The starting design is a nanobody modelled against a sensor of an ECF-type sigma factor from Chitinophagaceae, possibly just one domain of that protein.

Target sequence: MKRILPFVILFTLSFAYSTQAQRSQSEKIEALKIAFLTERLQLTSSEAQQFWPVYQSYQNEVKGLRVDRKDGDILENEEKLLAIKKKYRPSFEKVIGADKTSRLYQAEKDFRTVLIKRLRNQRKN

Starting nanobody: EVQLVESGGGLVQPGGSLRLSCAASGYTSGILMMGWYRQAPGKGREFVAAIYAGGIIKYADSVKGRFTISRDNSKNTVYLQMNSLRAEDTAVYYCAATSAYDGLKDYWGQGTQVTVSS

The two are predicted to dock like this:
Amino acid sequence: MKRILPFVILFTLSFAYSTQAQRSQSEKIEALKIAFLTERLQLTSSEAQQFWPVYQSYQNEVKGLRVDRKDGDILENEEKLLAIKKKYRPSFEKVIGADKTSRLYQAEKDFRTVLIKRLRNQRKN
Amino acid sequence: EVQLVESGGGLVQPGGSLRLSCAASGYTSGILMMGWYRQAPGKGREFVAAIYAGGIIKYADSVKGRFTISRDNSKNTVYLQMNSLRAEDTAVYYCAATSAYDGLKDYWGQGTQVTVSS
């Protein structure tokens, strides 16, 4: 089978034009995080379905903190982050229980390590 | 590499139903997400629905309650059941997947046309 037959070339080019690789890096990172946290916390399907809407709300508030404060007081930023974590703790405990909630914050740190390593490998590749 | 093949598109009247299929082949063990995007003529590609690892499902607001995504892991296949179709649902529907083994790489199918018209 010739790799550059006209039909294969046209199909490949059409495919590239038609399917655009438009998914953002943040969408791909979200897919990785979902897989990582679900496995690390050993969430059941039911727990995962209830957990992720709450987690998304929590992450949106954390993201809002970073946008509003560029080079502000480090201690104030840590205090606000802690406040957000404390605000969401009851909501997490309701959907995944106290034990899995207590492990969530370490799992987030572990995910950041995995993410940094994966992004570093992408640049080398 | 992952290859995605869509099927199930066609012409349907308003209020009708269609079921799309997307079969994945190749190196499928690292797939983190499979889902559907659509593109109407002259418009950008928009998210429709996705299934993530762990069974988490997301829908675009415009299709909630009308579309249902499901997965058959034994066949590496994702389905989109589209009910109560409207003219605004007319588009080319693309299957997409994200793989961990390729450094968070996206794969796309070739698309299947859905036309909602009387």

Numbering runs sequentially along each chain, not by an antibody scheme. All structures and outcomes here come from computation, and none has been measured.

The nanobody sits on a mostly helical surface. CDR1 rests on target A31 and L32, while CDR2 reaches target E30, I34, A35, A48, Q49 and W52. CDR3 covers target K28, I29, L32 and R118, and joins the framework in holding target R23, a loop residue. Each step makes substitutions in the incumbent, the best nanobody so far.

## Step 1: Positions 100 and 104

What do A100→E and L104→T do in CDR3?

Result: The pair is predicted to be harmful. Binder E100 keeps alanine's backbone hydrogen bond to target R118 and adds a salt bridge. However, binder L104 lies against target K28, I29, L32 and R118, whereas the smaller threonine reaches only K28. The lost nonpolar packing may outweigh the new charge pair. The starting design remains the incumbent.

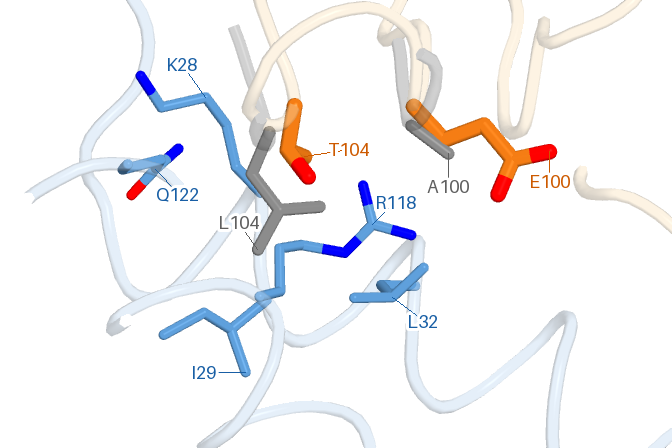
A100→E and L104→T near target K28, I29, L32 and R118, with old side chains gray, new ones orange and target residues blue. Dashes in these pictures mark polar contacts in a single prediction; some don't hold up in repeat predictions, and the text doesn't count them.

## Step 2: Position 100

How does A100→D fare on its own?

Result: It is predicted to be helpful, and is carried forward. Binder D100 trades the backbone hydrogen bond for a salt bridge with target R118, and packs against target L32 and R118. Elsewhere, binder I56 loses target I34. A short acid beside the arginine, with binder L104 still present, plausibly explains the gain.

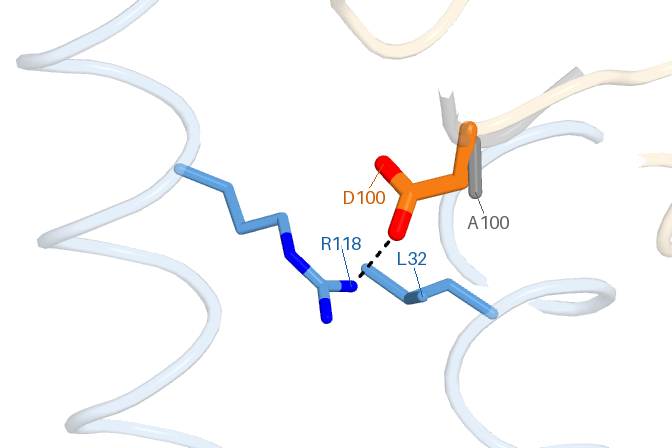
A100→D with target L32 and R118.

## Step 3: Position 104

What happens with L104→R in CDR3?

Result: The change is predicted to be very harmful, and is dropped. Leucine nestles against target K28, I29 and L32, but the arginine variant cannot be placed reliably. A positive charge probably suits neither this nonpolar patch nor nearby target K28 and R118.

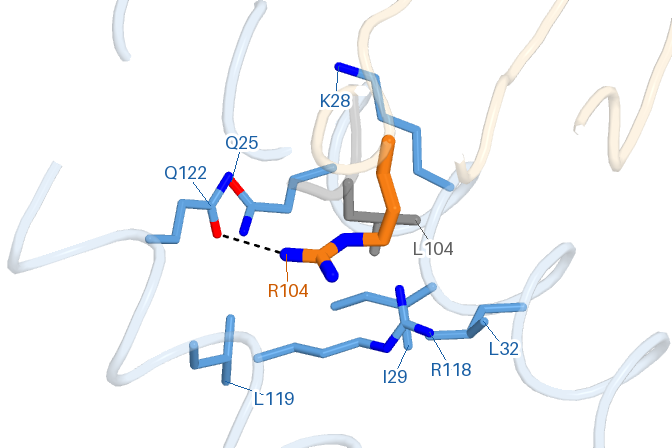
L104→R among target K28, I29, L32 and R118.

## Step 4: Position 103

What is the effect of G103→E, also in CDR3?

Result: This substitution is predicted to be harmful, so glycine stays. Where binder G103 only grazes target Q122, E103 forms a backbone hydrogen bond to it. Yet binder D100 stops packing on target R118, and binder L104 loses target I29. Replacing the flexible glycine may shift the loop off more valuable contacts.

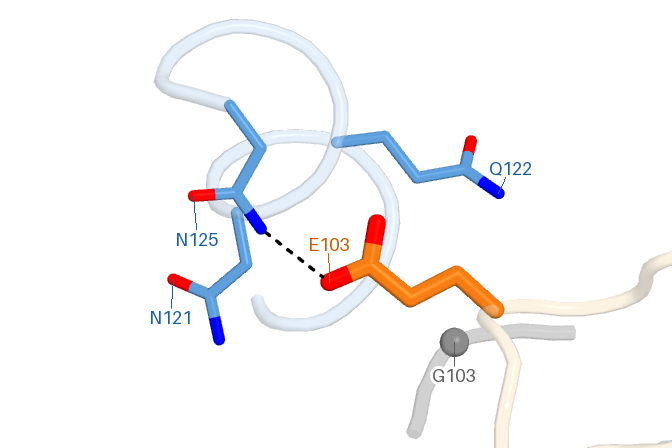
G103→E beside target N121, Q122 and N125.

## Step 5: Positions 32 and 55

How does the design respond to L32→Q in CDR1 with G55→A in CDR2?

Result: Together they are predicted to be very harmful, and neither is kept. In the incumbent, binder L32 rests on target A31 and L32, and binder G55 makes a backbone hydrogen bond to target Q49. The variant has no dependable binding arrangement. A polar amide on that nonpolar surface is a plausible cause, though alanine may contribute.

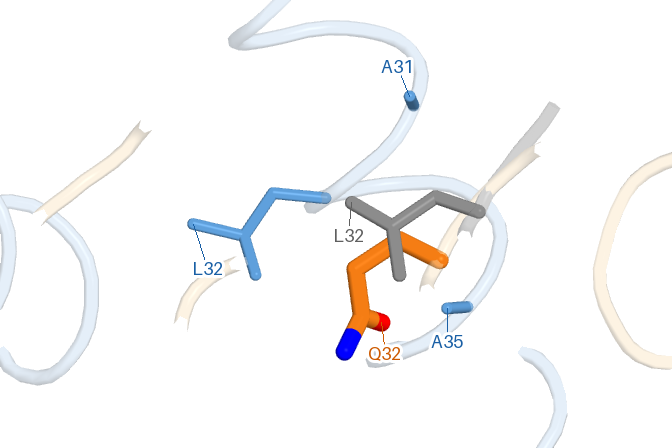
L32→Q near target A31, L32 and A35.

## Step 6: Positions 55 and 56

What follows from G55→I and I56→K in CDR2?

Result: The combination is predicted to be harmful and is set aside. Binder I55 packs on target S45 and A48 in place of glycine's hydrogen bond to Q49. Binder K56 keeps target W52, gives up A48, and adds I34 and a salt bridge with E30. The lost hydrogen bond, or a charge amid nonpolar side chains, could offset these additions.

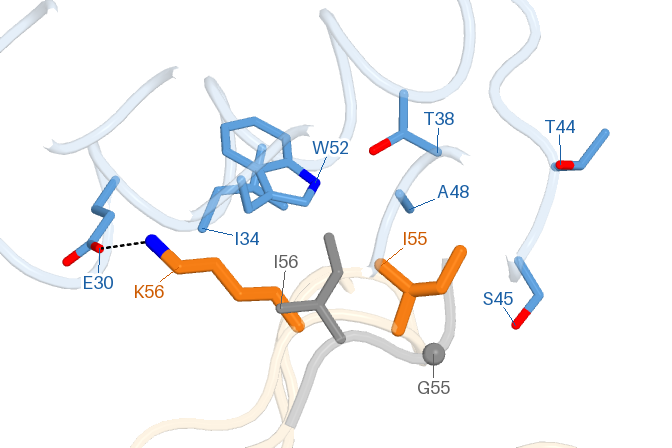
G55→I and I56→K with target E30, I34, S45, A48 and W52.

## Step 7: Positions 32 and 55

What if L32→Q is paired with G55→L?

Result: This pairing is predicted to be strongly harmful, leaving the incumbent unchanged. Binder Q32 keeps target A31 but exchanges target L32 for A35. Binder L55 touches target S45, without glycine's bond to Q49. Both glutamine variants fare badly, which suggests a preference for leucine at binder position 32, but both also replace G55.

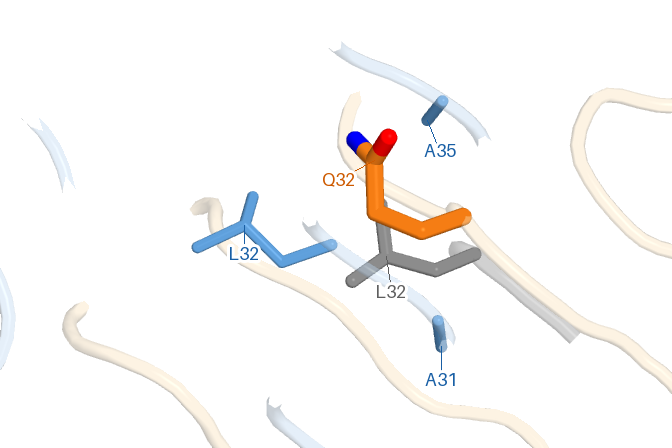
L32→Q against target A31, L32 and A35.

## Step 8: Positions 56 and 101

What comes of I56→Y in CDR2 with Y101→D in CDR3?

Result: The pair is predicted to be helpful, and both enter the incumbent. Binder I56 touches target A48 and W52, whereas Y56 spans I34, Q49 and W52. Binder I57 also gains a backbone hydrogen bond to target Q49. Binder position 101 has no persistent target contact before or after. The broad aromatic ring is the likelier contributor, although it is not tested alone.

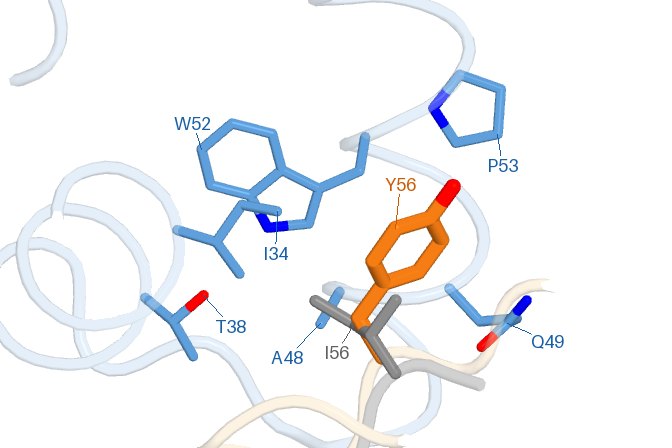
I56→Y with target I34, A48, Q49 and W52.

## Step 9: Positions 32 and 103

How do L32→W in CDR1 and G103→S in CDR3 perform?

Result: They are predicted to be harmful and are discarded. Binder W32 keeps target L32 and leaves A31 for A35 and R118, while binder S103 only brushes target Q122 and N125. Binder D101 and D102 engage target R118, but D100 loses its salt bridge, and binder T98 and L104 lose target K28. Either substitution might drive this rearrangement of CDR3.

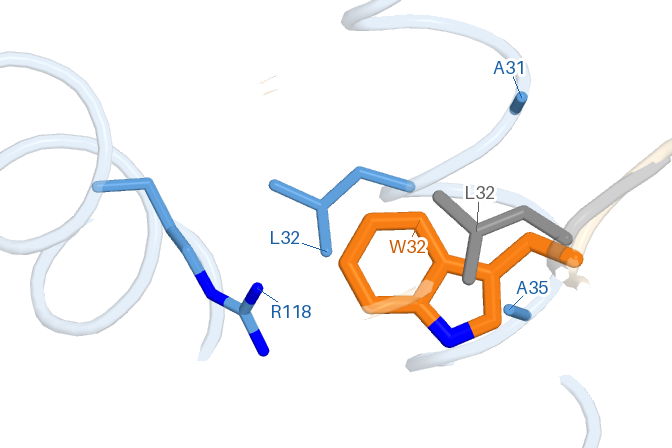
L32→W near target A31, L32, A35 and R118.

## Step 10: Positions 52 and 58

What do Y52→R and K58→R do in CDR2?

Result: The two are predicted to be very harmful, and the incumbent stands. Binder Y52 covers target A31 and I34, while binder K58 only skims target E30. The variant has no reliable placement. Since K58→R preserves the charge, putting arginine on tyrosine's nonpolar site seems the likelier problem.

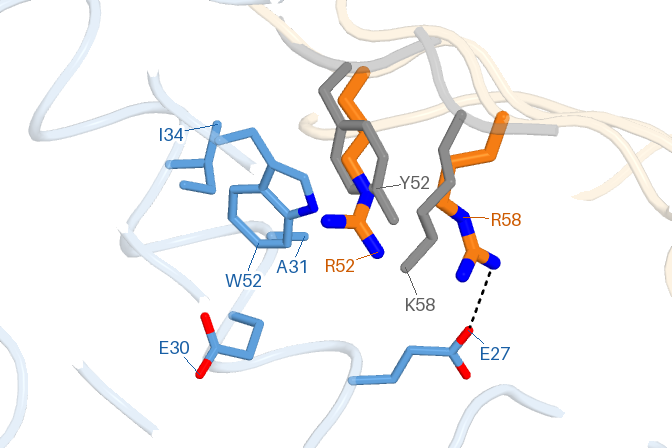
Y52→R and K58→R near target E30, A31 and I34.

## Step 11: Positions 55 and 56

How does CDR2 respond to G55→W with Y56→M?

Result: These substitutions are predicted to be strongly harmful, and neither is retained. Unlike the lightly touching glycine, binder W55 spreads over target T38, A48, Q49 and W52. Binder M56 keeps target I34 and W52 but loses Q49. Binder I57 also loses its bond to Q49, and binder Y37 its packing on target R23. The added bulk apparently fails to replace what is lost.

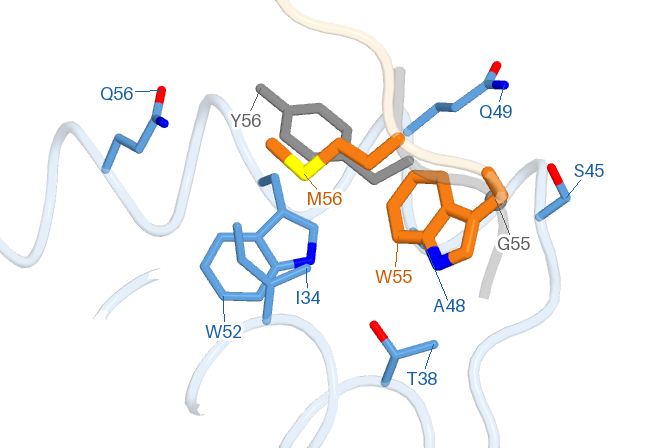
G55→W and Y56→M with target I34, T38, A48, Q49 and W52.

## Step 12: Position 56

What is the effect of Y56→Q alone?

Result: It is predicted to be very harmful, so tyrosine stays. Binder Q56 still touches target I34 and W52, but not Q49. This single change shows that tyrosine matters in the incumbent, probably because its flat ring covers the site better than a flexible amide.

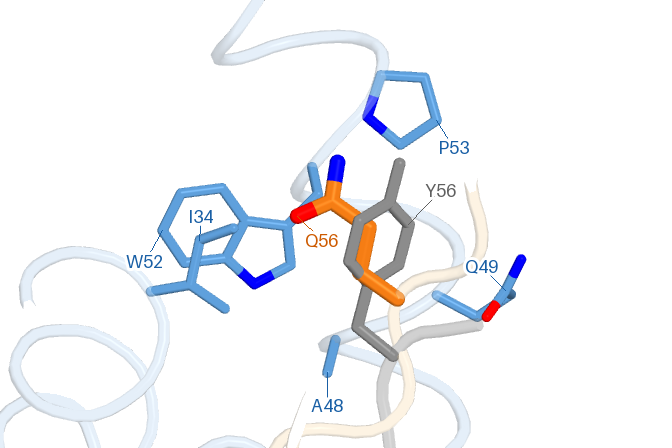
Y56→Q among target I34, Q49 and W52.

## Step 13: Positions 52 and 55

What happens with Y52→H and G55→D in CDR2?

Result: The pair is predicted to be harmless but no real improvement, so the incumbent stands. Binder H52 preserves tyrosine's packing on target A31 and I34. Binder D55 hydrogen-bonds to target S45, which glycine only grazes. Both may be tolerated, or their effects may cancel.

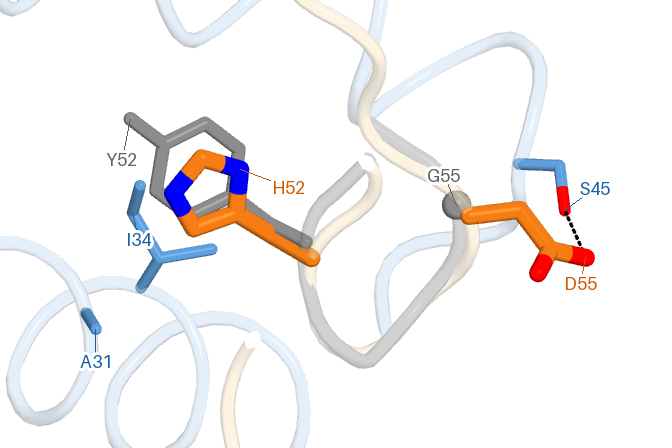
Y52→H and G55→D with target A31, I34 and S45.

## Step 14: Positions 52 and 56

How do Y52→F and Y56→R fare in the same loop?

Result: The combination is predicted to be very harmful and is dropped. Binder F52 retains target A31 and I34. Binder R56 keeps target I34 and W52 and forms a salt bridge with E30, but loses Q49. Binder I57 loses its bond to Q49 too, and binder L104 loses target I29. Given step 12, removing Y56 is the likelier cause.

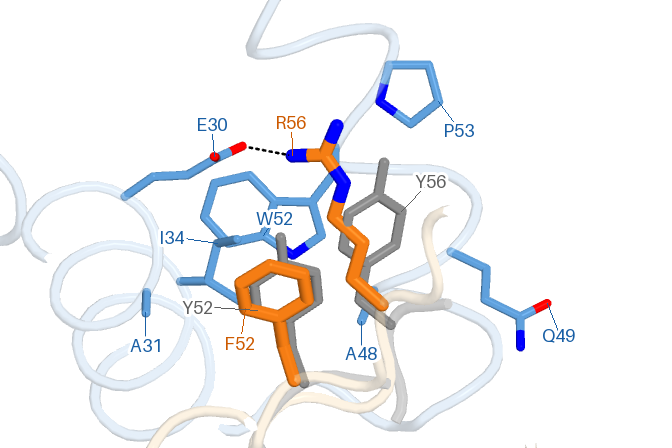
Y52→F and Y56→R near target E30, A31, I34, Q49 and W52.

## Step 15: Positions 53 and 106

What follows from A53→V in CDR2 with D106→G in CDR3?

Result: Both are carried forward, as the pair is predicted to be helpful. Binder V53 packs on target A35, which alanine hardly reaches. Binder G106 gives up aspartate's salt bridge and hydrogen bond with target R23, and most of its packing on R23 and K28. Binder A97 gains a backbone hydrogen bond to R23. Snugger packing or a resettled arginine could explain the gain, and the two are not tested separately.

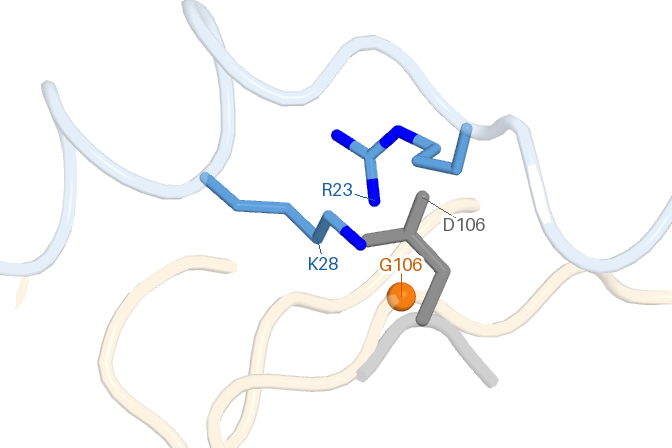
D106→G beside target R23 and K28.

## Step 16: Positions 52 and 107

What do Y52→V in CDR2 and Y107→W in CDR3 do?

Result: They are predicted to be very harmful, and neither is adopted. Binder Y52 lies on target A31 and I34, while binder Y107 scarcely meets target R23. No trustworthy arrangement emerges for the variant. Valine may be too short to replace the ring, though tryptophan could also interfere.

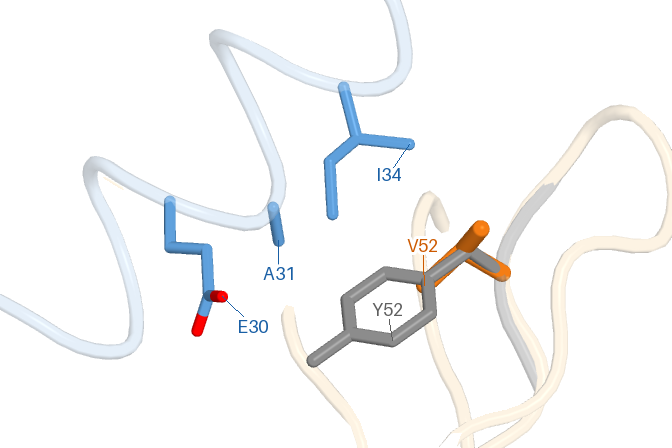
Y52→V near target E30, A31 and I34, with the variant overlaid on the earlier design's pose.

## Step 17: Position 54

What is the effect of G54→D in CDR2?

Result: The substitution is predicted to be strongly harmful, so glycine is kept. Binder G54 lightly touches target T38, S45 and A48. With D54, the nanobody sits differently and the aspartate forms a salt bridge with target R120. The original site may lack room for an acid, or the loop may need glycine's flexibility.

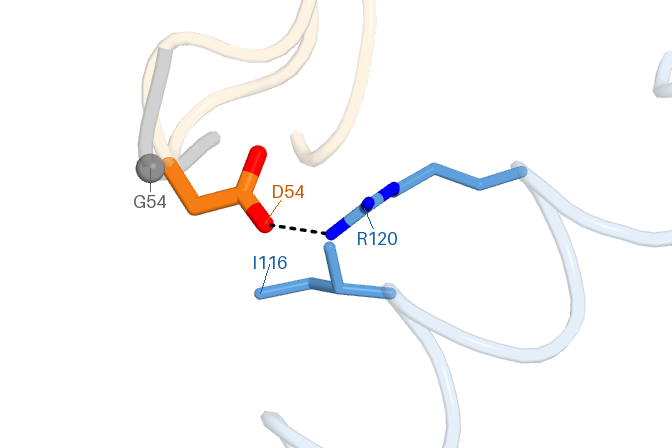
G54→D near target I116 and R120, with the old binder overlaid on the new pose.

## What this target wants

The best design is the incumbent from step 15, carrying A53→V, I56→Y, A100→D, Y101→D and D106→G. It is predicted to be far better than the start, with a confidently modelled interface.

Final nanobody: EVQLVESGGGLVQPGGSLRLSCAASGYTSGILMMGWYRQAPGKGREFVAAIYVGGYIKYADSVKGRFTISRDNSKNTVYLQMNSLRAEDTAVYYCAATSDDDGLKGYWGQGTQVTVSS

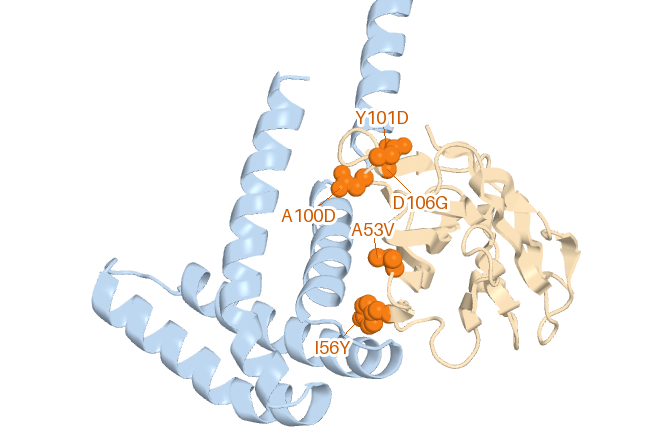
The final complex, with the target pale blue, the binder pale orange and side chains that differ from the start as orange spheres.

The predictions favor nonpolar and aromatic packing along the target's helices. Binder Y56 covers target I34, Q49 and W52, and binder L104 covers target K28, I29 and L32. With less direct evidence, they favor binder L32 on target A31 and L32, a ring at binder position 52 over target A31 and I34, and binder V53 against target A35.

Among polar contacts, the best supported is a short acid at binder position 100 facing target R118. In the final model, binder I57 also bonds to target Q49, binder K58 to target E30 and binder Y37 to target E27. Binder A97, T98 and W108 hold target R23 without an acid at position 106.

The predictions disfavor glutamine at binder position 56, arginine at 104, and acids in place of G54 or G103. Variants with bulky nonpolar residues at 55 or basic residues at 56 also fare poorly, though always alongside another substitution. A new salt bridge appears to be a poor trade when it costs the packing that seats the loops.